Designing a minibinder for an AlpA family phage regulatory protein

The surface this binder covers is a helix bearing a tryptophan and smaller nonpolar side chains, with arginines and lysines nearby. It belongs to an AlpA family phage regulatory protein from Gammaproteobacteria. None of these binders has been made or tested, and all structures and binding effects are computed.

Target sequence: MSDTAKRAIPETGFLRLTDVLQFIPISRSTWWLWVANGKAPAPIKLGPKTTAWKAEEISAFIEELSNRGKL

Starting binder, 91 residues: SIDALEEKLNSLSPEEAEKFVESAVDEVLNEYNSPEARRLKRVLEAAFDDAEEEGSDDESTKDIAFAGGLALARLVSDEEEIDKVIEKVSQ

A model of the two together, with the target as the first chain:
């Protein structure tokens, strides 16, 4: 089994859901629940069937989660 | 009620659950036409498209439908209105 872990989120570019979940270790259904409730960044369609998130938006969201946990 | 919504979604096949939740969102959007309902509609379209693109199994489709239903229930807030939507879409 090859190592698929990422060390850091890129500053720019796009992340597929599989990549997002490597940085935010929650279930797929929880992620979509958060997105649907406006609690997580909205996706961008790169094509008719291709959904992704802007890396900088994911980074900002992770920072927000960290601050919520600190308080 | 939220319990009734969960029970309904659990009773449906993945394809039926997807259609049900999309119809329920459309019903709420028609009644309220709120920014939140419009966003939920776009999010669910993206979620179902993503699952299809990745070749996700039927369990993933049903998980997305379930998440959409719970988000819709939160948006509506009123248990009686949730029950009305379930009844209308189920007809």
């Amino acid at each position: 089994m090859s190592d698929t872990a990422k060390r850091a989120i890129p500053e720019t570019g796009f992340l597929r859901l599989t990549d997002v979940l490597q940085f935010i270790p929650i279930s797929r259904s929880t992620w979509w629940l958060w997105v649907a409730n406006g609690k997580a960044p909205a996706p961008i369609k790169l094509g008719p069937k291709t959904t992704a998130w802007k890396a900088e938006e994911i980074s900002a969201f992770i920072e927000e989660l960290s601050n919520r946990g600190k308080l | 009620s939220i319990d009734a919504l969960e029970e309904k979604l659990n009773s449906l096949s993945p394809e039926e659950a997807e259609k049900f939740v999309e119809s329920a969102v459309d019903e709420v959007l028609n009644e309220y036409n709120s920014p939140e309902a419009r966003r939920l509609k776009r999010v669910l379209e993206a979620a179902f498209d993503d699952a299809e693109e990745e070749g996700s199994d039927d369990e993933s489709t049903k998980d997305i439908a379930f998440a959409g239903g719970l988000a819709l229930a939160r948006l509506v807030s009123d248990e009686e209105e949730i029950d009305k939507v379930i009844e209308k879409v189920s007809q």

The binder's third and fourth helices lie against the target's Trp32, Leu33, Val35 and Ala36, while acidic binder residues pair with the target's Arg28, Lys45 and Lys49. Every swap is in the binder. Each variant is built on and compared with the best design so far, called the incumbent.

1. Val43, in the binder's third helix, rests on the target's Trp32, Val35 and Ala36, while Ile64, in the fourth, grazes Trp32. What do V43I and I64L do? Result: The predicted gain is large, and this variant becomes the incumbent. Ile43 keeps the valine's contacts and adds the target's Pro43, while Leu64 settles against target Ser29 and Trp32. Fuller nonpolar packing probably helps, though the credit cannot be divided between the swaps.

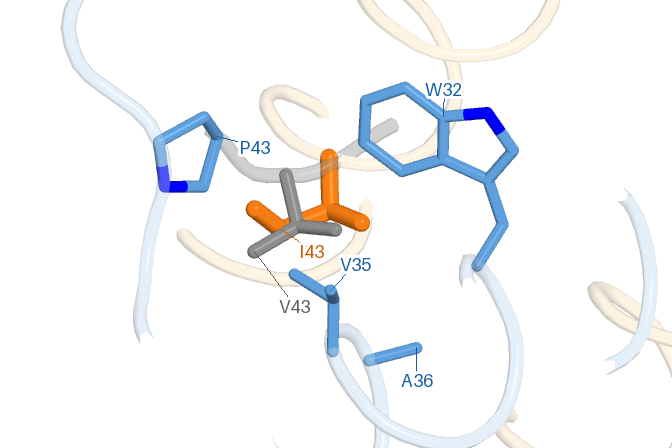
V43I beside the target's Trp32, Val35, Ala36 and Pro43, with the old side chain gray, the new one orange and target residues blue. These views use one predicted model apiece and draw its polar contacts as dashes; the text follows the consensus of the predictions, so the two can differ.

2. Binder Ala47 and Leu64 both touch the target's Trp32, and Glu53 forms a salt bridge with target Arg16. How does a variant with A47V, E53D and L64W fare? Result: It ranks far worse and is discarded. No reliable bound arrangement emerges, so its contacts are unknown. Two enlarged side chains may crowd the tryptophan, or the shorter acid may miss its partner.

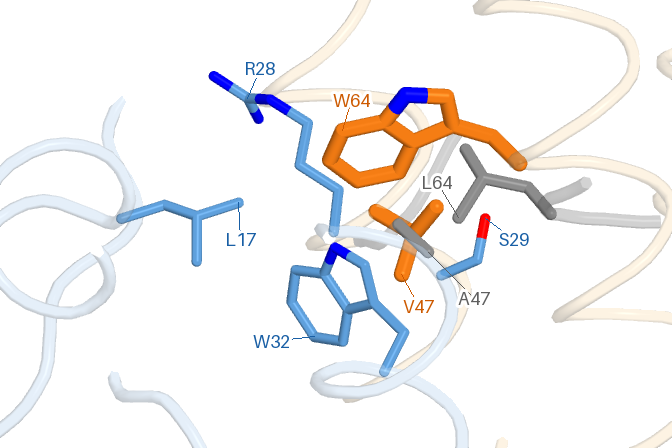
L64W and A47V near the target's Arg28, Ser29 and Trp32.

3. The binder's Asp50 pairs with target Arg28 and leans on Trp32, while Leu70 lies against target Leu33. What follows from D50E and L70I? Result: The modelled interaction gets weaker, so the incumbent stays. Glu50 touches the target's Leu17 and Trp32 but has no salt bridge here, and Ile70 still meets Leu33. Either the missing ion pair or the differently branched side chain at 70 could be the cost.

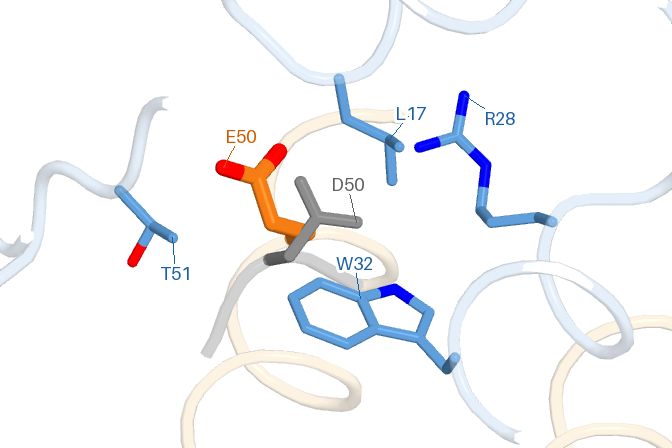
D50E among the target's Leu17, Arg28, Trp32 and Thr51.

4. Three binder residues make only light contact: Leu40 with target Ala36, Asp49 with target Pro48 and Lys49, and Asp63 with target Ser29. What is the effect of L40W, D49W and D63V? Result: A large predicted loss rules the variant out, and it cannot be placed on the target with confidence. Light contact need not mean room for tryptophan, and losing two acids may also hurt against a basic surface.

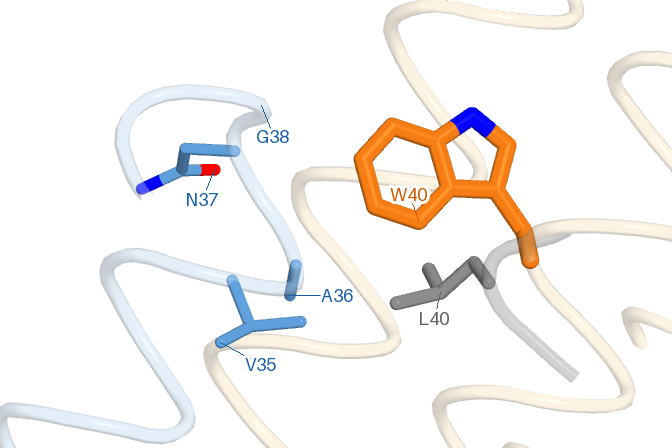
L40W near the target's Val35, Ala36, Asn37 and Gly38.

5. At the end of the binder's third helix, Glu53 and Glu54 form salt bridges with the target's Arg16 and Arg28, respectively. What happens with E53L and E54Q? Result: The variant is expected to be a much weaker binder and is dropped. Leu53 only brushes target Lys49, and Gln54 lies against Arg28 without a charge to offer. Losing both ion pairs is the likely cause.

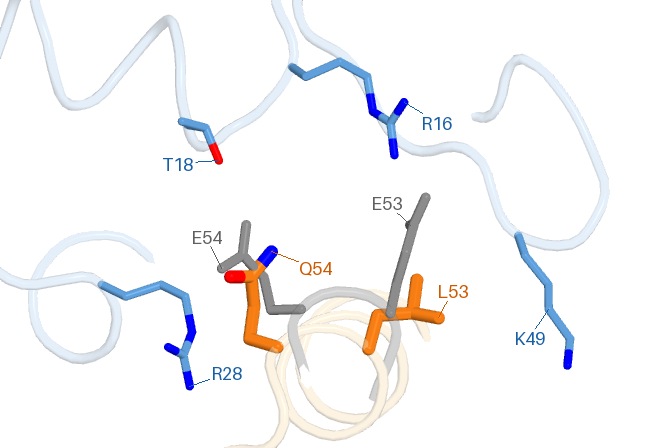
E54Q and E53L with the target's Arg16, Thr18, Arg28 and Lys49.

6. Binder Ala47 and Leu64 contact target Trp32, Glu53 pairs with target Arg16, and Ala71 skims target Leu33, Ala36 and Asn37. Where do A47I, E53A, L64F and A71L leave the design? Result: It ranks far worse, with no dependable binding geometry, and the incumbent stands. As in variant 2, positions 47 and 64 grow while Glu53 is replaced, so crowding and a lost ion pair remain inseparable explanations.

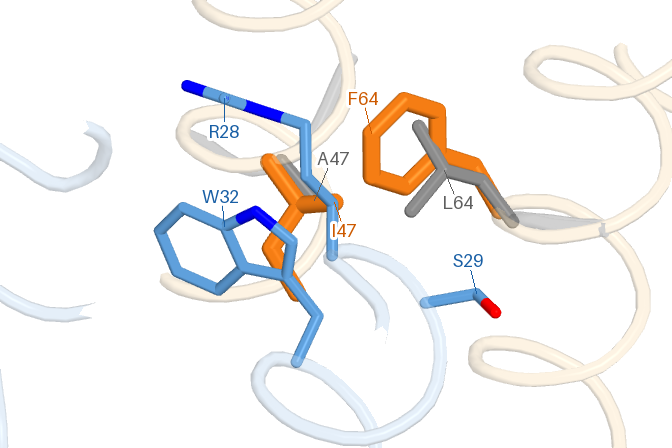
L64F and A47I, laid onto the earlier design's pose, near the target's Arg28, Ser29 and Trp32.

7. The binder's Arg39 hydrogen-bonds to the backbone of target Val35 and Ala36, and Glu54 pairs with target Arg28. How do R39P and E54D compare? Result: The predicted effect is strongly negative, and neither swap is kept. Asp54 preserves the salt bridge, but Pro39 makes no lasting contact, and binder Leu64 loses target Ser29. Proline is the likelier culprit, since it cannot donate hydrogen bonds and tends to distort a helix.

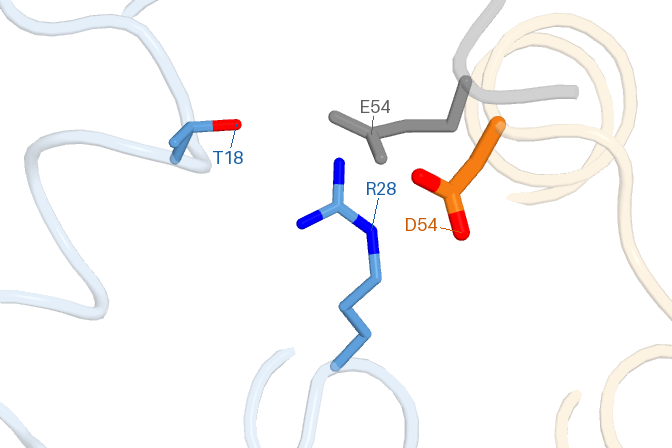
E54D beside the target's Thr18 and Arg28.

8. Binder Leu40 grazes the target's Ala36, Ala47 sits on its Trp32, and Leu70 meets its Leu33. What comes of L40I, A47L and L70F? Result: The variant is set aside with a large predicted loss. Its position on the target is uncertain. A larger residue at 47 again accompanies this outcome, which suggests little room there, although the other swaps could contribute.

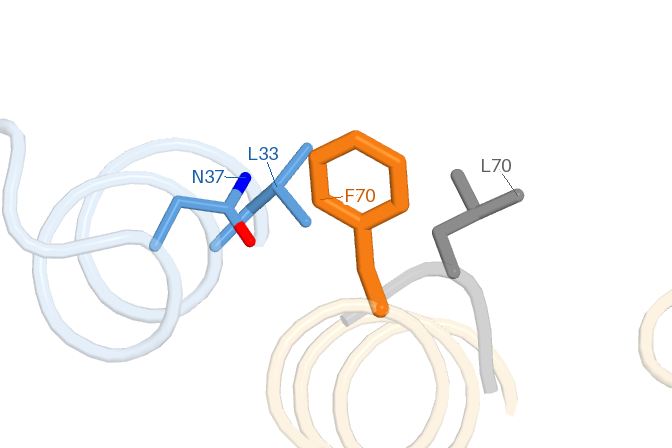
L70F near the target's Leu33 and Asn37.

9. Binder Leu40 lightly touches target Ala36, Ala67 and Leu70 lie on target Leu33, and Arg74 rests on target Asn37, close to the like-charged Lys39. How does the combination L40M, A67M, L70W and R74S rank? Result: It ranks worse and is not carried forward. Met67 spreads over the target's Ser29, Trp32 and Leu33, Trp70 stays on Leu33, and Ser74 hydrogen-bonds to Asn37, while Met40 has no steady partner. These mostly plausible contacts do not explain the loss.

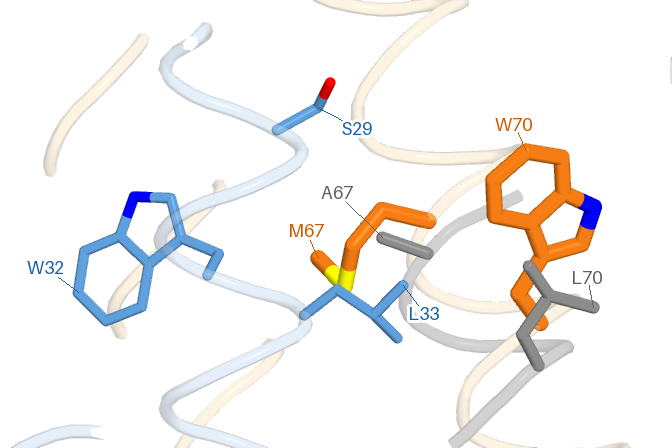
A67M and L70W against the target's Ser29, Trp32 and Leu33.

10. In the binder's third helix, Ala46 touches target Trp32 and Glu52 pairs with target Lys49. What do A46N and E52D change? Result: The modelled interaction gets much weaker, leaving the incumbent in place. No trustworthy complex is found. A polar amide may suit the tryptophan face poorly, and both new residues favor a helix less than those they replace.

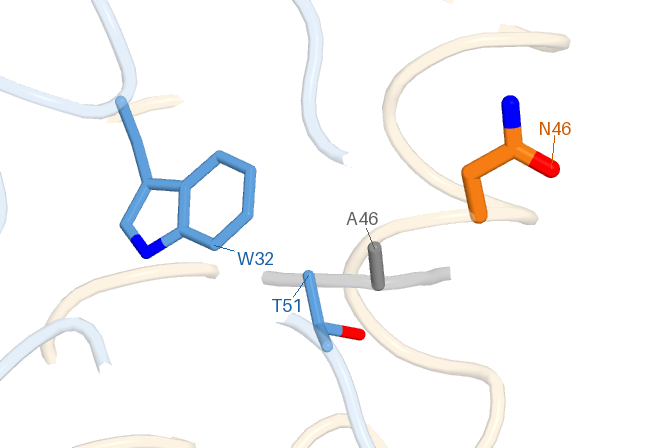
A46N near the target's Trp32 and Thr51.

11. Binder Asp49 brushes target Pro48 and Lys49, Ala71 skims target Leu33, Ala36 and Asn37, and Arg74 lies on Asn37. What is expected of D49T, A71L and R74W? Result: This should be a far weaker binder by prediction, and it is rejected. With its placement unresolved, one can only suspect excess bulk in the fourth helix or the loss of an acid near the target's lysines.

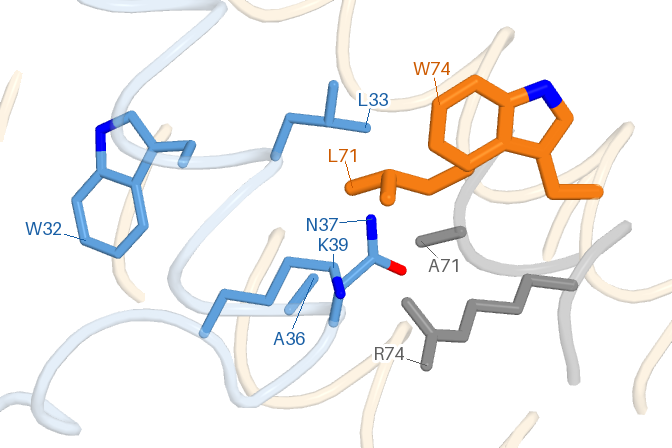
A71L and R74W near the target's Leu33, Ala36, Asn37 and Lys39.

12. Glu22, in the binder's second helix, has no steady target contact. Binder Asp50 meets target Arg28 and Trp32, and Ala67 touches target Leu33. What do E22L, D50E and A67V do together? Result: The modelled interaction gets stronger, making this the incumbent. Val67 covers target Ser29, Trp32 and Leu33, Glu50 pairs with target Arg16 while touching Leu17 and Trp32, and Leu22 stays clear of the target. Binder Glu53 now lies against target Lys49, while binder Ala46, Glu54 and Leu64 lose some packing. The valine's wider coverage may help, but no swap is isolated. D50E also appears in variant 3, so its company evidently matters.

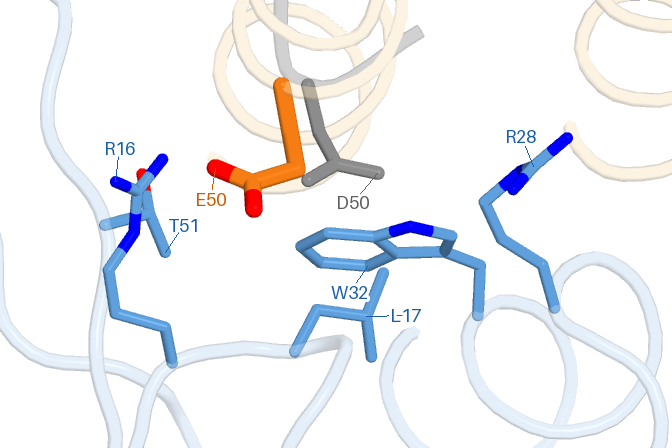
D50E with the target's Arg16, Leu17, Arg28, Trp32 and Thr51.

13. Binder Leu40 and Leu70 graze target Ala36 and Leu33, respectively, while Asp49 brushes target Lys49 and Glu52 pairs with it. How do L40M, D49T, E52I and L70V fare? Result: The variant ranks far worse and is abandoned, with no convincing fit to the target. Removing both acids near the lysine is one possible cause, and adding three beta-branched residues to helices is another.

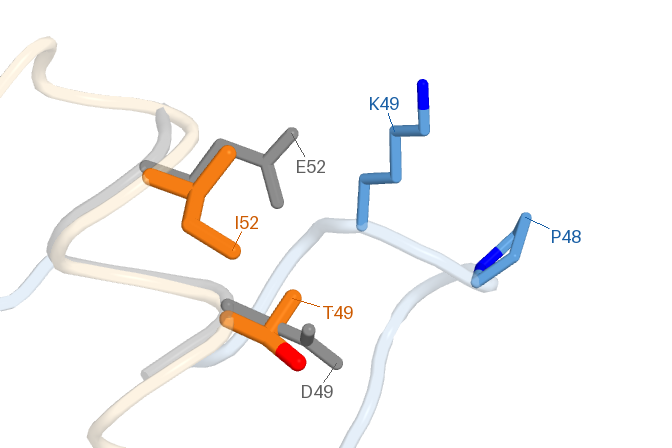
D49T and E52I beside the target's Pro48 and Lys49.

14. The binder's Ala47, Glu53 and Arg74 rest on the target's Trp32, Lys49 and Asn37, respectively. What follows from A47K, E53D and R74E? Result: The predicted loss is large, and the incumbent holds. The complex is too uncertain to read. Glu74 might in principle complement the nearby target Lys39, but a long, charged residue at 47 probably sits badly against the tryptophan.

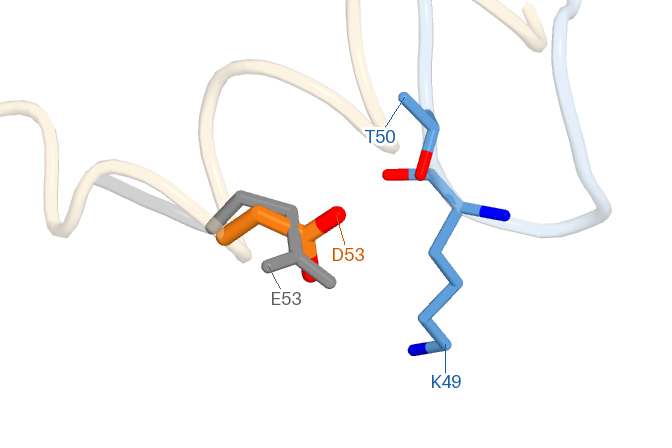
E53D near the target's Lys49 and Thr50.

15. Binder Ile43 contacts target Trp32, Val35, Ala36 and Pro43. Binder Glu50 pairs with target Arg16 and touches Leu17 and Trp32, and Glu52 pairs with target Lys49. What is the net effect of I43A, E50W and E52R? Result: The ranking is essentially unchanged, so the incumbent remains. Ala43 keeps only Val35 and Ala36, Arg52 has no steady partner, and binder Arg39 trades its hydrogen bonds for contact with target Gly38. Trp50, however, spans the target's Leu17, Arg28, Trp32 and Thr51, binder Ala46 regains Trp32, and binder Glu53 hydrogen-bonds to the backbone of target Thr50. These additions may offset the losses.

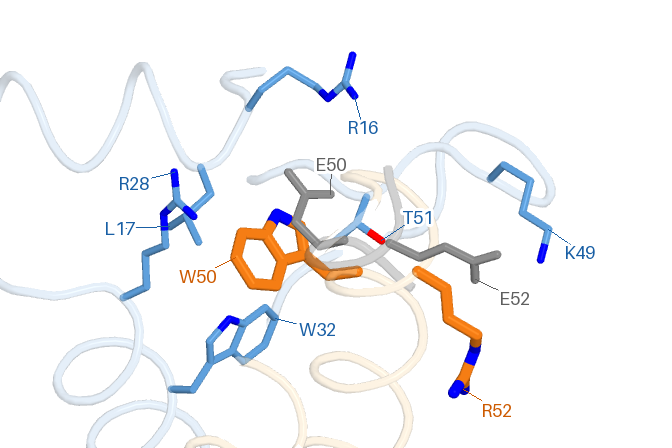
E50W and E52R among the target's Leu17, Arg28, Trp32, Lys49 and Thr51.

16. Binder Ile43 lies on the nonpolar patch around target Val35, Ala46 grazes target Trp32 and Thr51, Leu70 grazes target Leu33, and Arg74 meets target Asn37. What happens with I43M, A46G, L70D and R74H? Result: The predicted effect is heavily negative, and the swaps are discarded. No bound arrangement is credible. Glycine may loosen the third helix, and aspartate is a poor neighbor for a leucine.

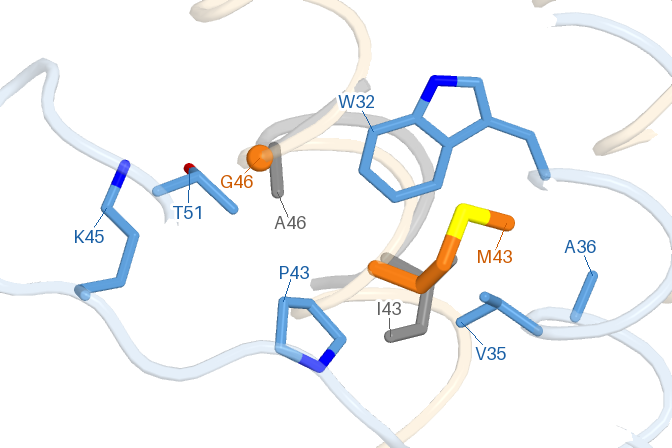
I43M and A46G near the target's Trp32, Val35, Pro43 and Thr51.

17. Binder Glu50 pairs with target Arg16 and touches Leu17 and Trp32, while Glu54 brushes target Thr18 and Arg28. How do E50R and E54H rank? Result: They rank far worse and are not adopted. The binder finds no well-defined place on the target. Two acids vanish and a positive charge arrives near the target's arginines, so repulsion is a reasonable inference.

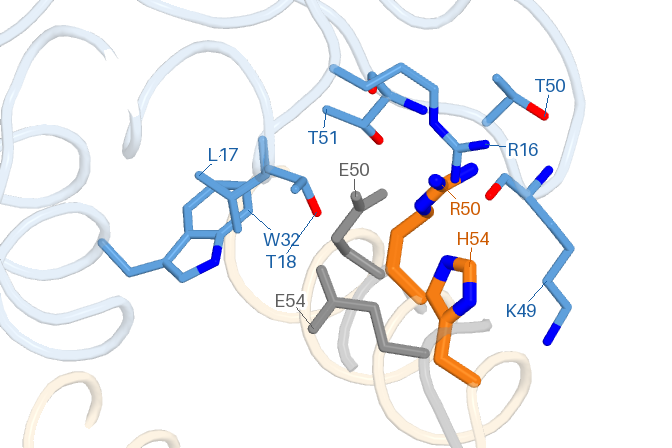
E50R and E54H, laid onto the earlier design's pose, near the target's Arg16, Leu17, Thr18 and Trp32.

18. Binder Ala24, Leu44 and Glu80, in the second, third and fifth helices, have no steady target contact, and neither does Ser56, in the loop after the third. What do A24M, L44M, S56L and E80S do? Result: A predicted gain makes this variant the incumbent. Of the new residues, only Leu56 reaches the target, lying against Arg28. Binder Leu40 packs more closely on target Ala36, while binder Glu53 leaves target Lys49. Leucine may help by covering the arginine's hydrocarbon stem, though the other swaps could act through the binder's fold.

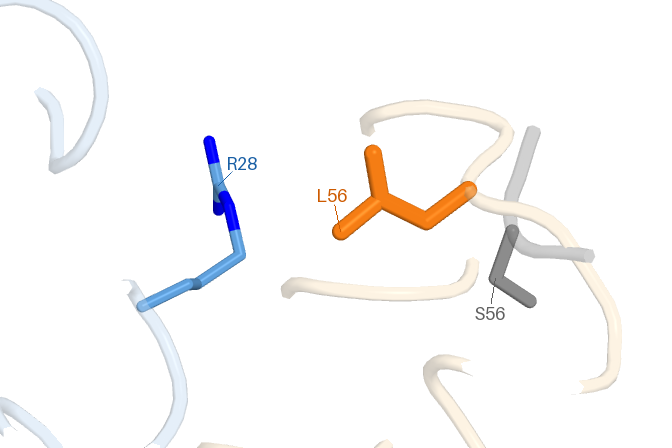
S56L beside the target's Arg28.

The best design overall is variant 18, which carries the swaps of variants 1, 12 and 18. It ranks far better than the start, and its interface is predicted with confidence.

Final binder: SIDALEEKLNSLSPEEAEKFVLSMVDEVLNEYNSPEARRLKRIMEAAFDEAEEEGLDDESTKDLAFVGGLALARLVSDESEIDKVIEKVSQ

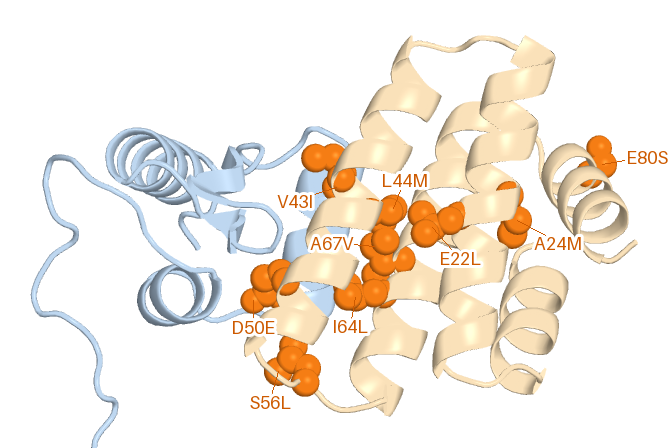
The whole final complex, with the target pale blue, the binder pale orange and side chains that differ from the start as orange spheres.

The predictions favor medium-sized aliphatic side chains around the target's Trp32, Leu33, Val35 and Ala36, supplied by binder Leu40, Ile43, Leu64, Val67 and Leu70. Binder Arg39 adds hydrogen bonds to the target backbone, Arg74 rests on target Asn37, and Leu56 covers target Arg28. They also favor acids facing the basic residues. In the final model, binder Asp49 pairs with target Lys45 and Lys49, Glu52 with Lys49, Glu50 with Arg28, and Glu54 with Arg16. Partners shift between designs, so the acidic cluster may matter more than any one pair, and position 50 also accommodates tryptophan in one variant.

Alanine looks safest at binder positions 46, 47 and 71, since every variant replacing one ranks far worse, although always alongside other swaps. With the same caution, the predictions argue against aromatic bulk at 64 and 70, proline or glycine in the third helix, positive charge at 50, and stripping acids from beside the target's arginines.